# Mutating a nanobody against a Lysinibacillus DUF4258 protein

The starting design is a 117-residue nanobody (VHH) that sits against helices and loops of its target, a DUF4258 domain-containing protein from Lysinibacillus.

Target sequence: MFMKKQNKHMQSEWDKELEEIKKCVKQGNVLSSHILDRLEERGISIMDLVAAILQGEIVEGYDVAQYPNYRNPNMIRNLIGMDTQGRKLKIGVAIEFNGTQLIVRNLTTVFDVSSKVEYLVG

Starting binder: QWQLVESGGGLVQAGGSLRLSCTASGFTVSTTTMGWYRQTAGNEREWVAFILRNGKLFYADSVKGRFTISRDNAKNTVYLQMNSLKPEDTAVYYCAATRLGTGKESWGQGTPVTVSS

In silico complex, binder last:
């Protein structure tokens, strides 16, 4: 289900989460080597990914309570950001809280959404 | 054929400076997204600084304010000016360039930097 971007309470929480996600990337340790092959298959480089995350915004999200099953315990946040080539990438990030500390678990999806109308208006 | 050759690494005392160079052949640095990565023993490579084809700059937090990435179009070369060096900056530094539309990065062979305390 697509969540509305205009929920100000939810956006305030997402802004804080976004800053922690960006902080993780700025420390240089967001990507592992095994994901690189899948990125290359989609024409997305490490520089593209880093740029898109650092320039990105959370546009939709799913909490554990909003997830339909126990098979995926992580909260999901989908970012849209501009990469080094001017494409808009949609980036799924699995996150978890350990107390008040946000932990970035892994990337779930990364793909070019430049041609999709619903992401052209930001 | 894209090639990248790094130079300028070496041994330097903490607080000192080095300038790394990355000379490109087979393409033009002025229209290419370029960057520096580094790798320490036992760890994955981490990004350090990028200069996008439109000139936008990105720095990792650990180097921001101390390192500067730049281009010299006449020499087809990208630089990393490293000031106020710390022992934590010890690594092999790699230059990289992104091929437009392919997701591939071309990499140099690396230049080692050692910062002694």
């Amino acid at each position: 289900m697509f969540m509305k971007k205009q929920n100000k309470h939810m956006q305030s929480e997402w802004d804080k989460e976004l800053e922690e996600i960006k902080k993780c990337v700025k420390q240089g340790n967001v990507l592992s080597s095994h994901i690189l092959d899948r990125l290359e298959e989609r024409g997305i480089s490490i520089m593209d990914l880093v740029a898109a995350i650092l320039q990105g915004e959370i546009v939709e999200g799913y909490d554990v309570a909003q997830y339909p099953n126990y098979r995926n315990p992580n909260m999901i946040r989908n970012l849209i950001g501009m990469d080094t080539q001017g494409r808009k990438l949609k980036i799924g990030v699995a996150i978890e809280f350990n107390g008040t500390q946000l932990i970035v678990r892994n990337l779930t999806t990364v793909f070019d959404v430049s041609s999709k109308v619903e992401y052209l208006v930001g | 054929q894209w090639q990248l050759v790094e130079s300028g690494g070496g041994l330097v005392q903490a607080g000192g400076s080095l300038r790394l160079s990355c000379t490109a052949s087979g393409f033009t640095v002025s229209t290419t997204t370029m960057g520096w990565y580094r790798q320490t023993a036992g760890n994955e490579r981490e990004w350090v600084a990028f200069i996008l084809r439109n000139g936008k700059l990105f720095y990792a937090d650990s180097v921001k304010g101390r390192f500067t990435i730049s281009r010299d179009n006449a020499k087809n070369t990208v630089y990393l000016q490293m000031n106020s060096l710390k022992p934590e900056d010890t690594a092999v530094y790699y230059c990289a360039a992104t091929r437009l539309g392919t997701g591939k990065e071309s990499w140099g062979q690396g230049t080692p930097v050692t910062v002694s305390s």

Numbering is sequential along each chain, with no antibody scheme, and residues are the binder's unless labelled as the target's. All structures and effects here come from a prediction model rather than measurement, so real binding may differ.

At the center, T33, F50 and E105 surround target M47, and E105 hydrogen-bonds to the backbone of target I46 and M47. Y37, W47 and F58 cover the hydrophobic target residues I46, V50, A51 and L54. L100 and G101 meet target Q85, while K104 forms a salt bridge with target E40.

Each variant is made from and compared with the reference, the best design so far.

## G35E and R99Y

What consequence do G35E and R99Y have for binding?

Result: Predicted binding becomes much weaker. In the reference, G35 grazes target M47 and R99 grazes target Q85, but the variant has no reliable pose. Glutamate may be too large and polar to sit beside the methionine.

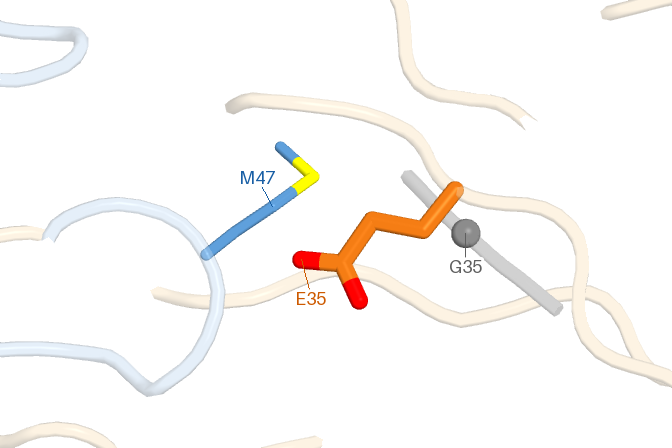
G35E near target M47, with the old side chain gray, the new one orange and target residues blue. In every panel, a dashed line is a polar contact in that particular model; the text counts only contacts that most of the models share.

## G35L and A96M

Does the G35L, A96M variant hold the target more tightly?

Result: Seemingly not; its modelled grip loosens greatly. Both original residues just reach target M47, and the variant cannot be placed with confidence. Leucine and methionine suit a hydrophobic neighbor chemically, so the problem may be space.

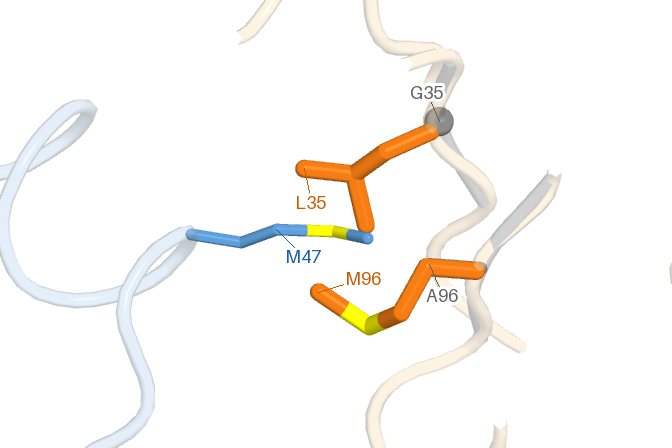
G35L and A96M near target M47, laid onto the reference pose.

## G35Y and L100F

Would G35Y with L100F be considered affinity-maturing?

Result: No, it sharply erodes predicted affinity. G35 lies near target M47 and L100 rests on target Q85, but no dependable pose emerges with the aromatic replacements. Three chemically different substitutions at 35 now accompany large losses, suggesting little room there, though none is tested alone.

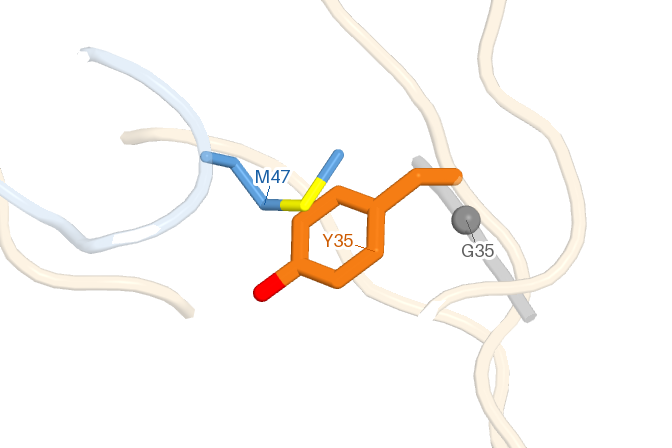
G35Y beside target M47.

## F50W and A96G

Do F50W and A96G leave binding intact?

Result: No, they are predicted to impair it severely. F50 packs against target M47 and V50, with A96 at the edge of target M47. The variant's pose is uncertain. Tryptophan might crowd this patch, or glycine might loosen the base of CDR3.

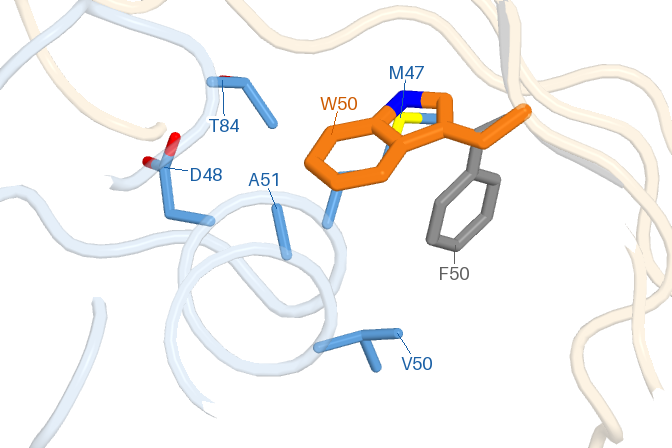
F50W laid onto the reference pose, with target M47, V50 and A51.

## F50I and G103I

Would F50I and G103I compromise the binder's hold?

Result: Yes, the expected loss is large. I50 keeps the contacts with target M47 and V50, but I103 finds no stable partner where glycine skimmed target E40, G43, I44 and S45. Y37 and T98 gain hydrogen bonds, while K56 loses its bond to target Q55, T33 leaves target M47 and E46 leaves target G28.

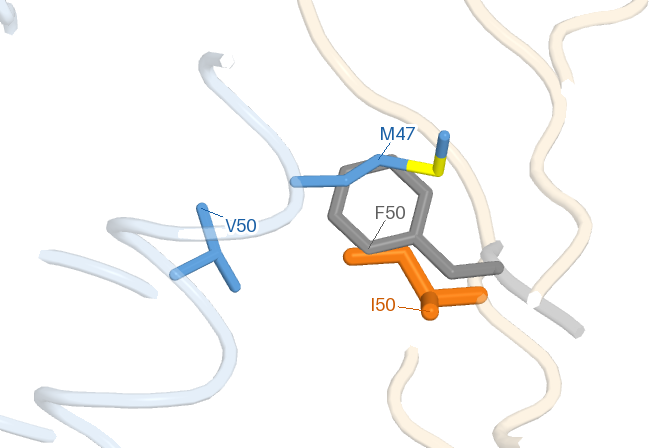
F50I with target M47 and V50.

## G103N and E105Q

How do G103N and E105Q affect binding?

Result: Computed binding becomes far weaker, with no trustworthy pose. G103 makes only glancing contacts, whereas E105 bonds to the backbone of target I46 and M47. Neutral glutamine may be a poorer partner for backbone NH groups, though asparagine could also contribute.

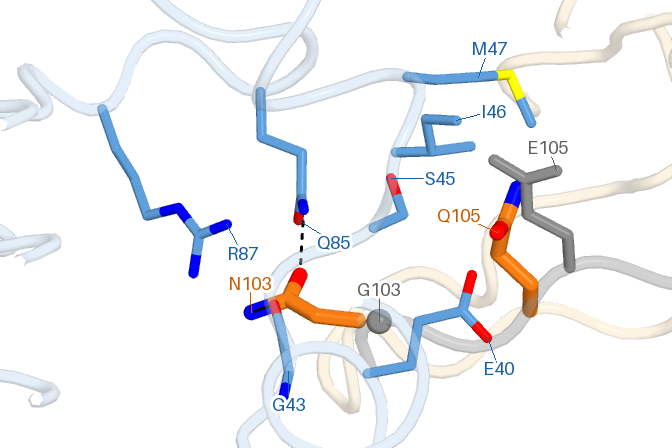
G103N and E105Q with target E40, G43, S45, I46 and M47.

## K56P and E105V

Does the K56P, E105V variant grip more tightly?

Result: Seemingly not; its predicted grip is much looser and its placement unresolved. Proline cannot reproduce the lysine's hydrogen bond to target Q55, and valine has no side-chain oxygen for the backbone of target I46 and M47. Either could matter.

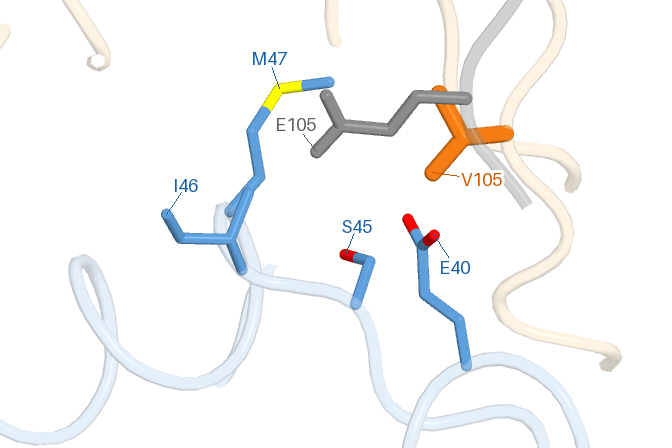
E105V with target S45, I46 and M47.

## R99S and G103Y

Would R99S with G103Y mature affinity?

Result: No, modelled affinity falls steeply, and no convincing pose remains. R99 only brushes target Q85, as G103 does the loop around target G43, so those contacts explain little. Tyrosine may be too bulky for this part of CDR3.

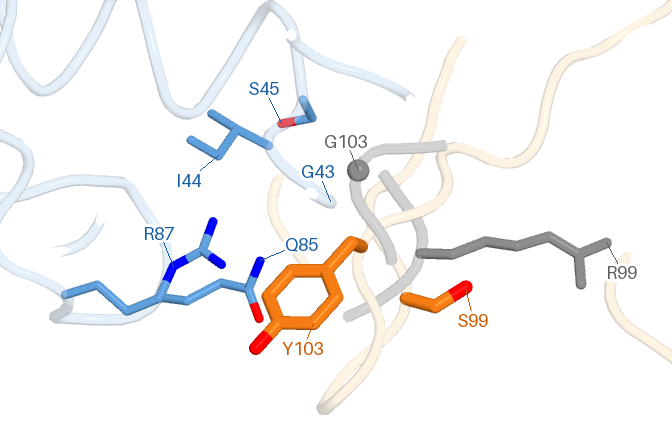
G103Y and R99S with target G43, I44, S45 and Q85.

## T33A and T98D

Do T33A and T98D leave binding intact?

Result: Yes, and they improve predicted binding. T98 scarcely reaches target S45, M47 and D48, whereas D98 hydrogen-bonds to target S45, despite the nearby negative charge of target D48. A33 keeps target T84 but gives up target M47. W47 gains packing on target V25 and K56 on target Q55, while L100 leaves target Q85.

The new bond may outweigh the repulsion, but neither mutation can be credited alone. Both carry forward into the new reference.

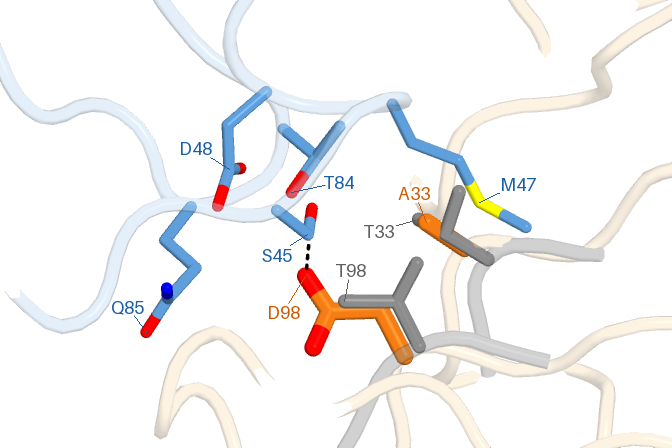
T98D and T33A with target S45, M47, D48 and T84.

## A33T and E105V

Are A33T and E105V likely to compromise the hold?

Result: Yes, the modelled hold weakens greatly. The restored T33 touches target T84, as alanine does. V105 still meets target M47 but loses target S45 and the backbone hydrogen bonds. Y37 leaves target I46, and W47 shifts its packing from target V25 to target K26. The missing bonds are a plausible cause.

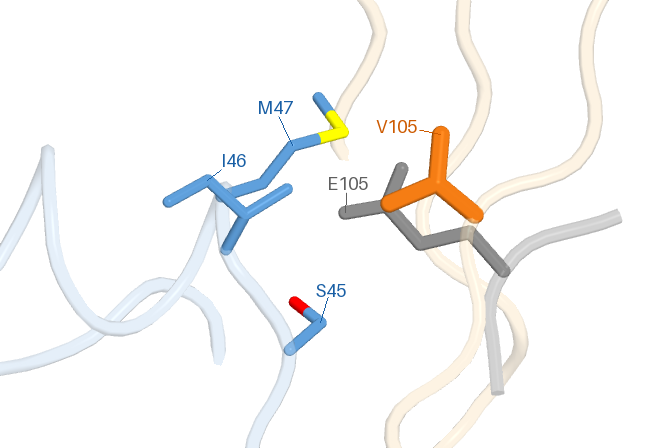
E105V beside target S45, I46 and M47.

## F50I and D98R

What do F50I and D98R do to binding?

Result: Predicted binding becomes stronger. R98 keeps the hydrogen bond to target S45 and replaces repulsion from target D48 with a salt bridge. Its long side chain also bonds to the backbone of target G43 and lies against target M47, D48 and Q85, although it approaches the positive target R87.

I50 preserves the packing on target M47 and V50. L100 regains target Q85, E105 bonds to target S45 and W47 reaches target K26, while L52 and K56 lose packing. The contacts point to arginine, though it is not tested alone. This variant becomes the reference.

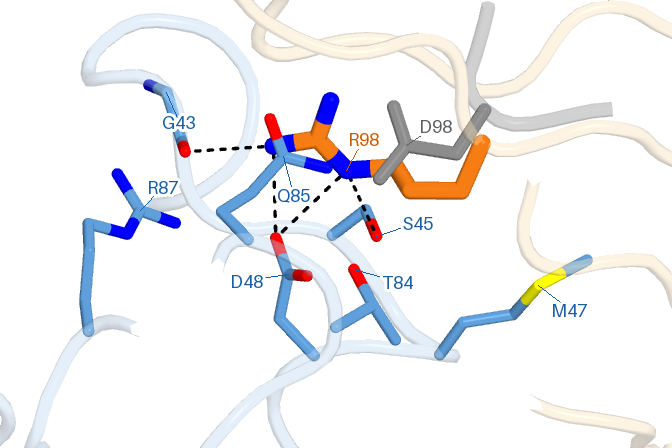
D98R with target G43, S45, M47, D48, Q85 and R87.

## A33L and A97Y

Does the A33L, A97Y variant hold on more tightly?

Result: Seemingly not; its computed grip slackens greatly, leaving no clear pose. A33 rests on target T84 and A97 just reaches target M47. Larger side chains may crowd the interface or disturb the binder's own loops.

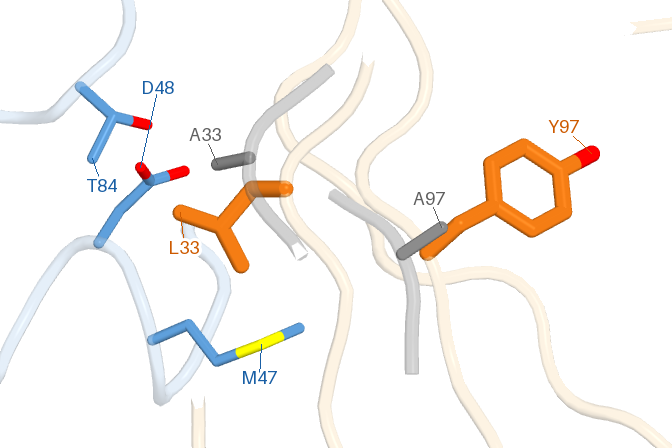
A33L and A97Y with target M47, D48 and T84.

## R98L and E105W

Would R98L with E105W count as affinity-maturing?

Result: No, expected affinity drops heavily, and the binder cannot be reliably placed. Leucine cannot form the salt bridge to target D48, and tryptophan lacks the carboxylate that meets target S45, I46 and M47. The pair probably removes two polar anchors at once.

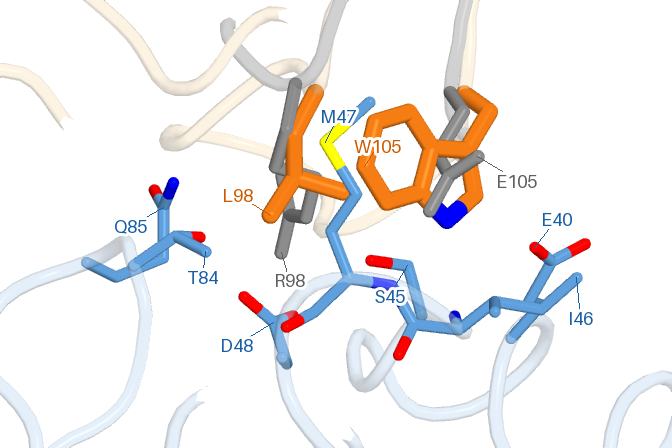
R98L and E105W laid onto the reference pose, with target S45, I46, M47 and D48.

## A97F and G103N

Is binding left intact by A97F and G103N?

Result: No, predicted binding is impaired. F97 gains nothing over alanine's marginal contact with target M47, while N103 settles against target G43, which glycine only skims. L52 and K56 recover packing, but R98 loses it on target M47 and W47 on target V25, possibly the costlier side of the exchange.

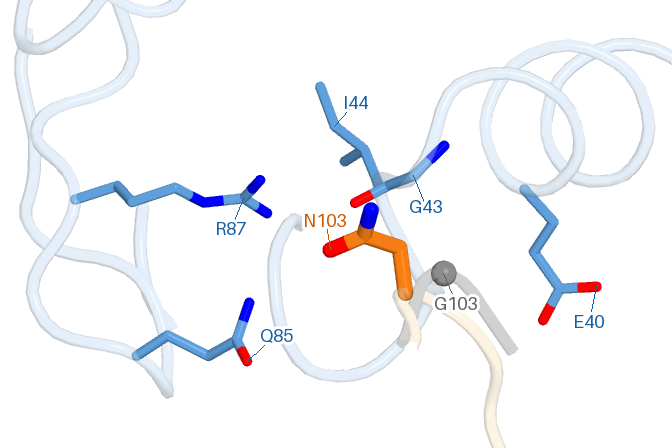
G103N with target E40, G43 and I44.

## A33R and E105M

Would A33R and E105M compromise the hold on the target?

Result: Yes, a severe loss is predicted, with no credible pose. Methionine cannot replace the glutamate's hydrogen bonds to target S45, I46 and M47, and arginine may not fit where alanine meets target T84.

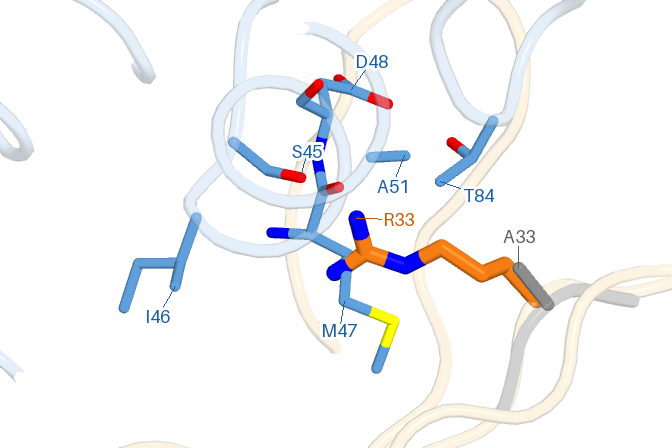
A33R laid onto the reference pose, with target M47, D48 and T84.

## R98E and L100T

What consequence do R98E and L100T have for binding?

Result: Modelled binding becomes weaker. E98 hydrogen-bonds to target S45 and Q85, but loses the bond to target G43 and faces target D48 with a like charge instead of a salt bridge. T100 loses the leucine's contact with target Q85, while L52 regains target T84. Both mutations may contribute.

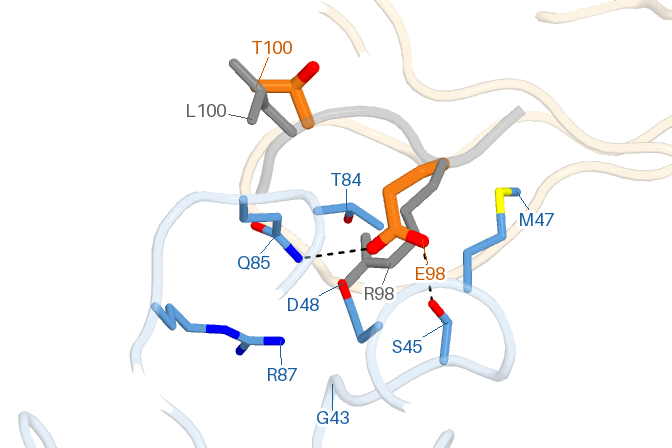
R98E and L100T with target G43, S45, D48 and Q85.

## R53P and G103L

Does the R53P, G103L variant hold the target more firmly?

Result: Seemingly not; its expected grip loosens. Proline loses the arginine's hydrogen bond to the backbone of target T84. L103 makes fuller contact with target G43 than glycine does, and D61 reaches target Q27, but these gains apparently do not compensate.

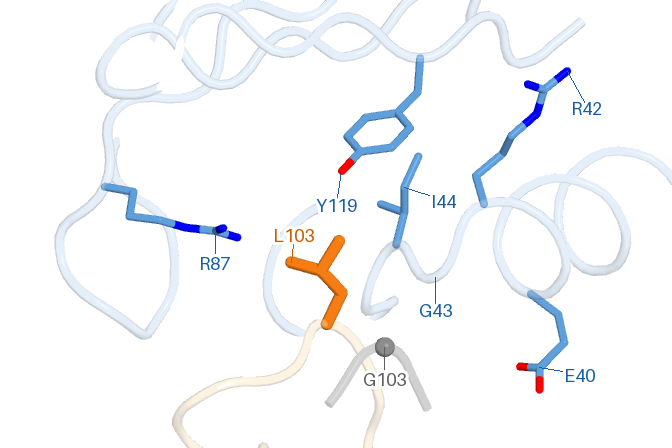
G103L with target E40, G43 and I44.

## A33D and R98E

Would A33D with R98E be an affinity-maturing change?

Result: No, it erodes predicted affinity severely. D33 trades packing on target T84 for a hydrogen bond to target Q85. E98 bonds to target S45 and Q85 but gives up the salt bridge. Both carboxylates sit near target D48, so repulsion probably outweighs the added bonds.

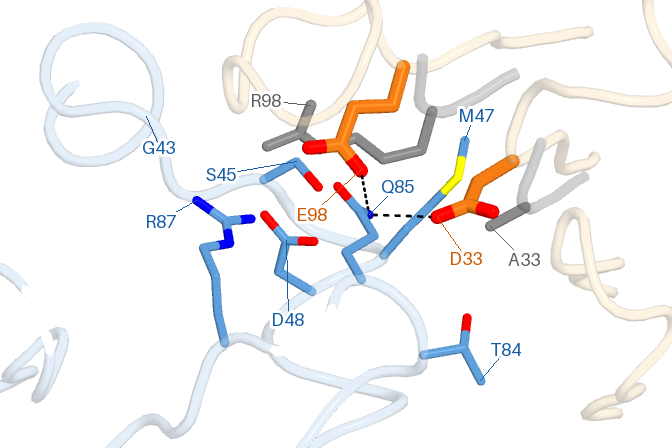
R98E and A33D with target S45, D48, T84 and Q85.

## What does this target want from a binder?

The best design carries T33A, F50I and T98R, the last reached by way of aspartate. It is predicted to bind far better than the start, with a confidently modelled interface.

Final binder: QWQLVESGGGLVQAGGSLRLSCTASGFTVSTTAMGWYRQTAGNEREWVAIILRNGKLFYADSVKGRFTISRDNAKNTVYLQMNSLKPEDTAVYYCAARRLGTGKESWGQGTPVTVSS

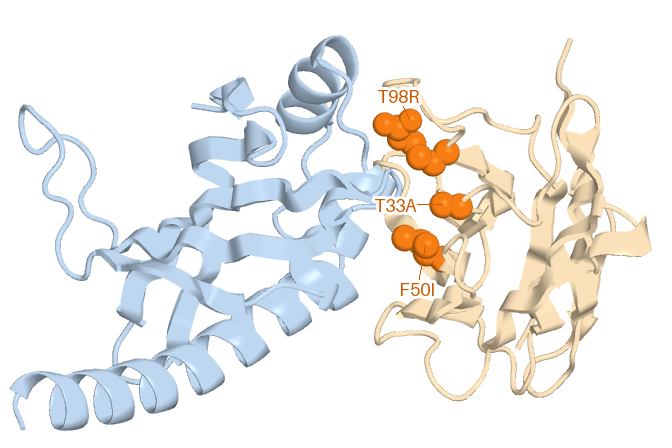
The final complex, with the target pale blue, the binder pale orange and side chains that differ from the start as orange spheres.

The predictions favor hydrophobic cover for target I46, M47, V50, A51 and L54, supplied by Y37, W47, I50 and F58. Phenylalanine and isoleucine at 50 reach the same residues, and F50I appears in both a gain and a loss, so its own value is unclear.

They also favor two polar anchors. At 98, a long, positive arginine pairs with target D48 and bonds to target G43 and S45. At 105, glutamate meets the target backbone, and every variant replacing it fares far worse. Around these, A33 and R53 engage target T84, L100 and G101 meet target Q85, and D61 holds target K26.

The predictions disfavor enlarging G35, G103, A33 or A97, putting proline at 53 or 56, and clustering acidic side chains near target D48. Because every variant carries two mutations, these preferences for single positions remain inferences.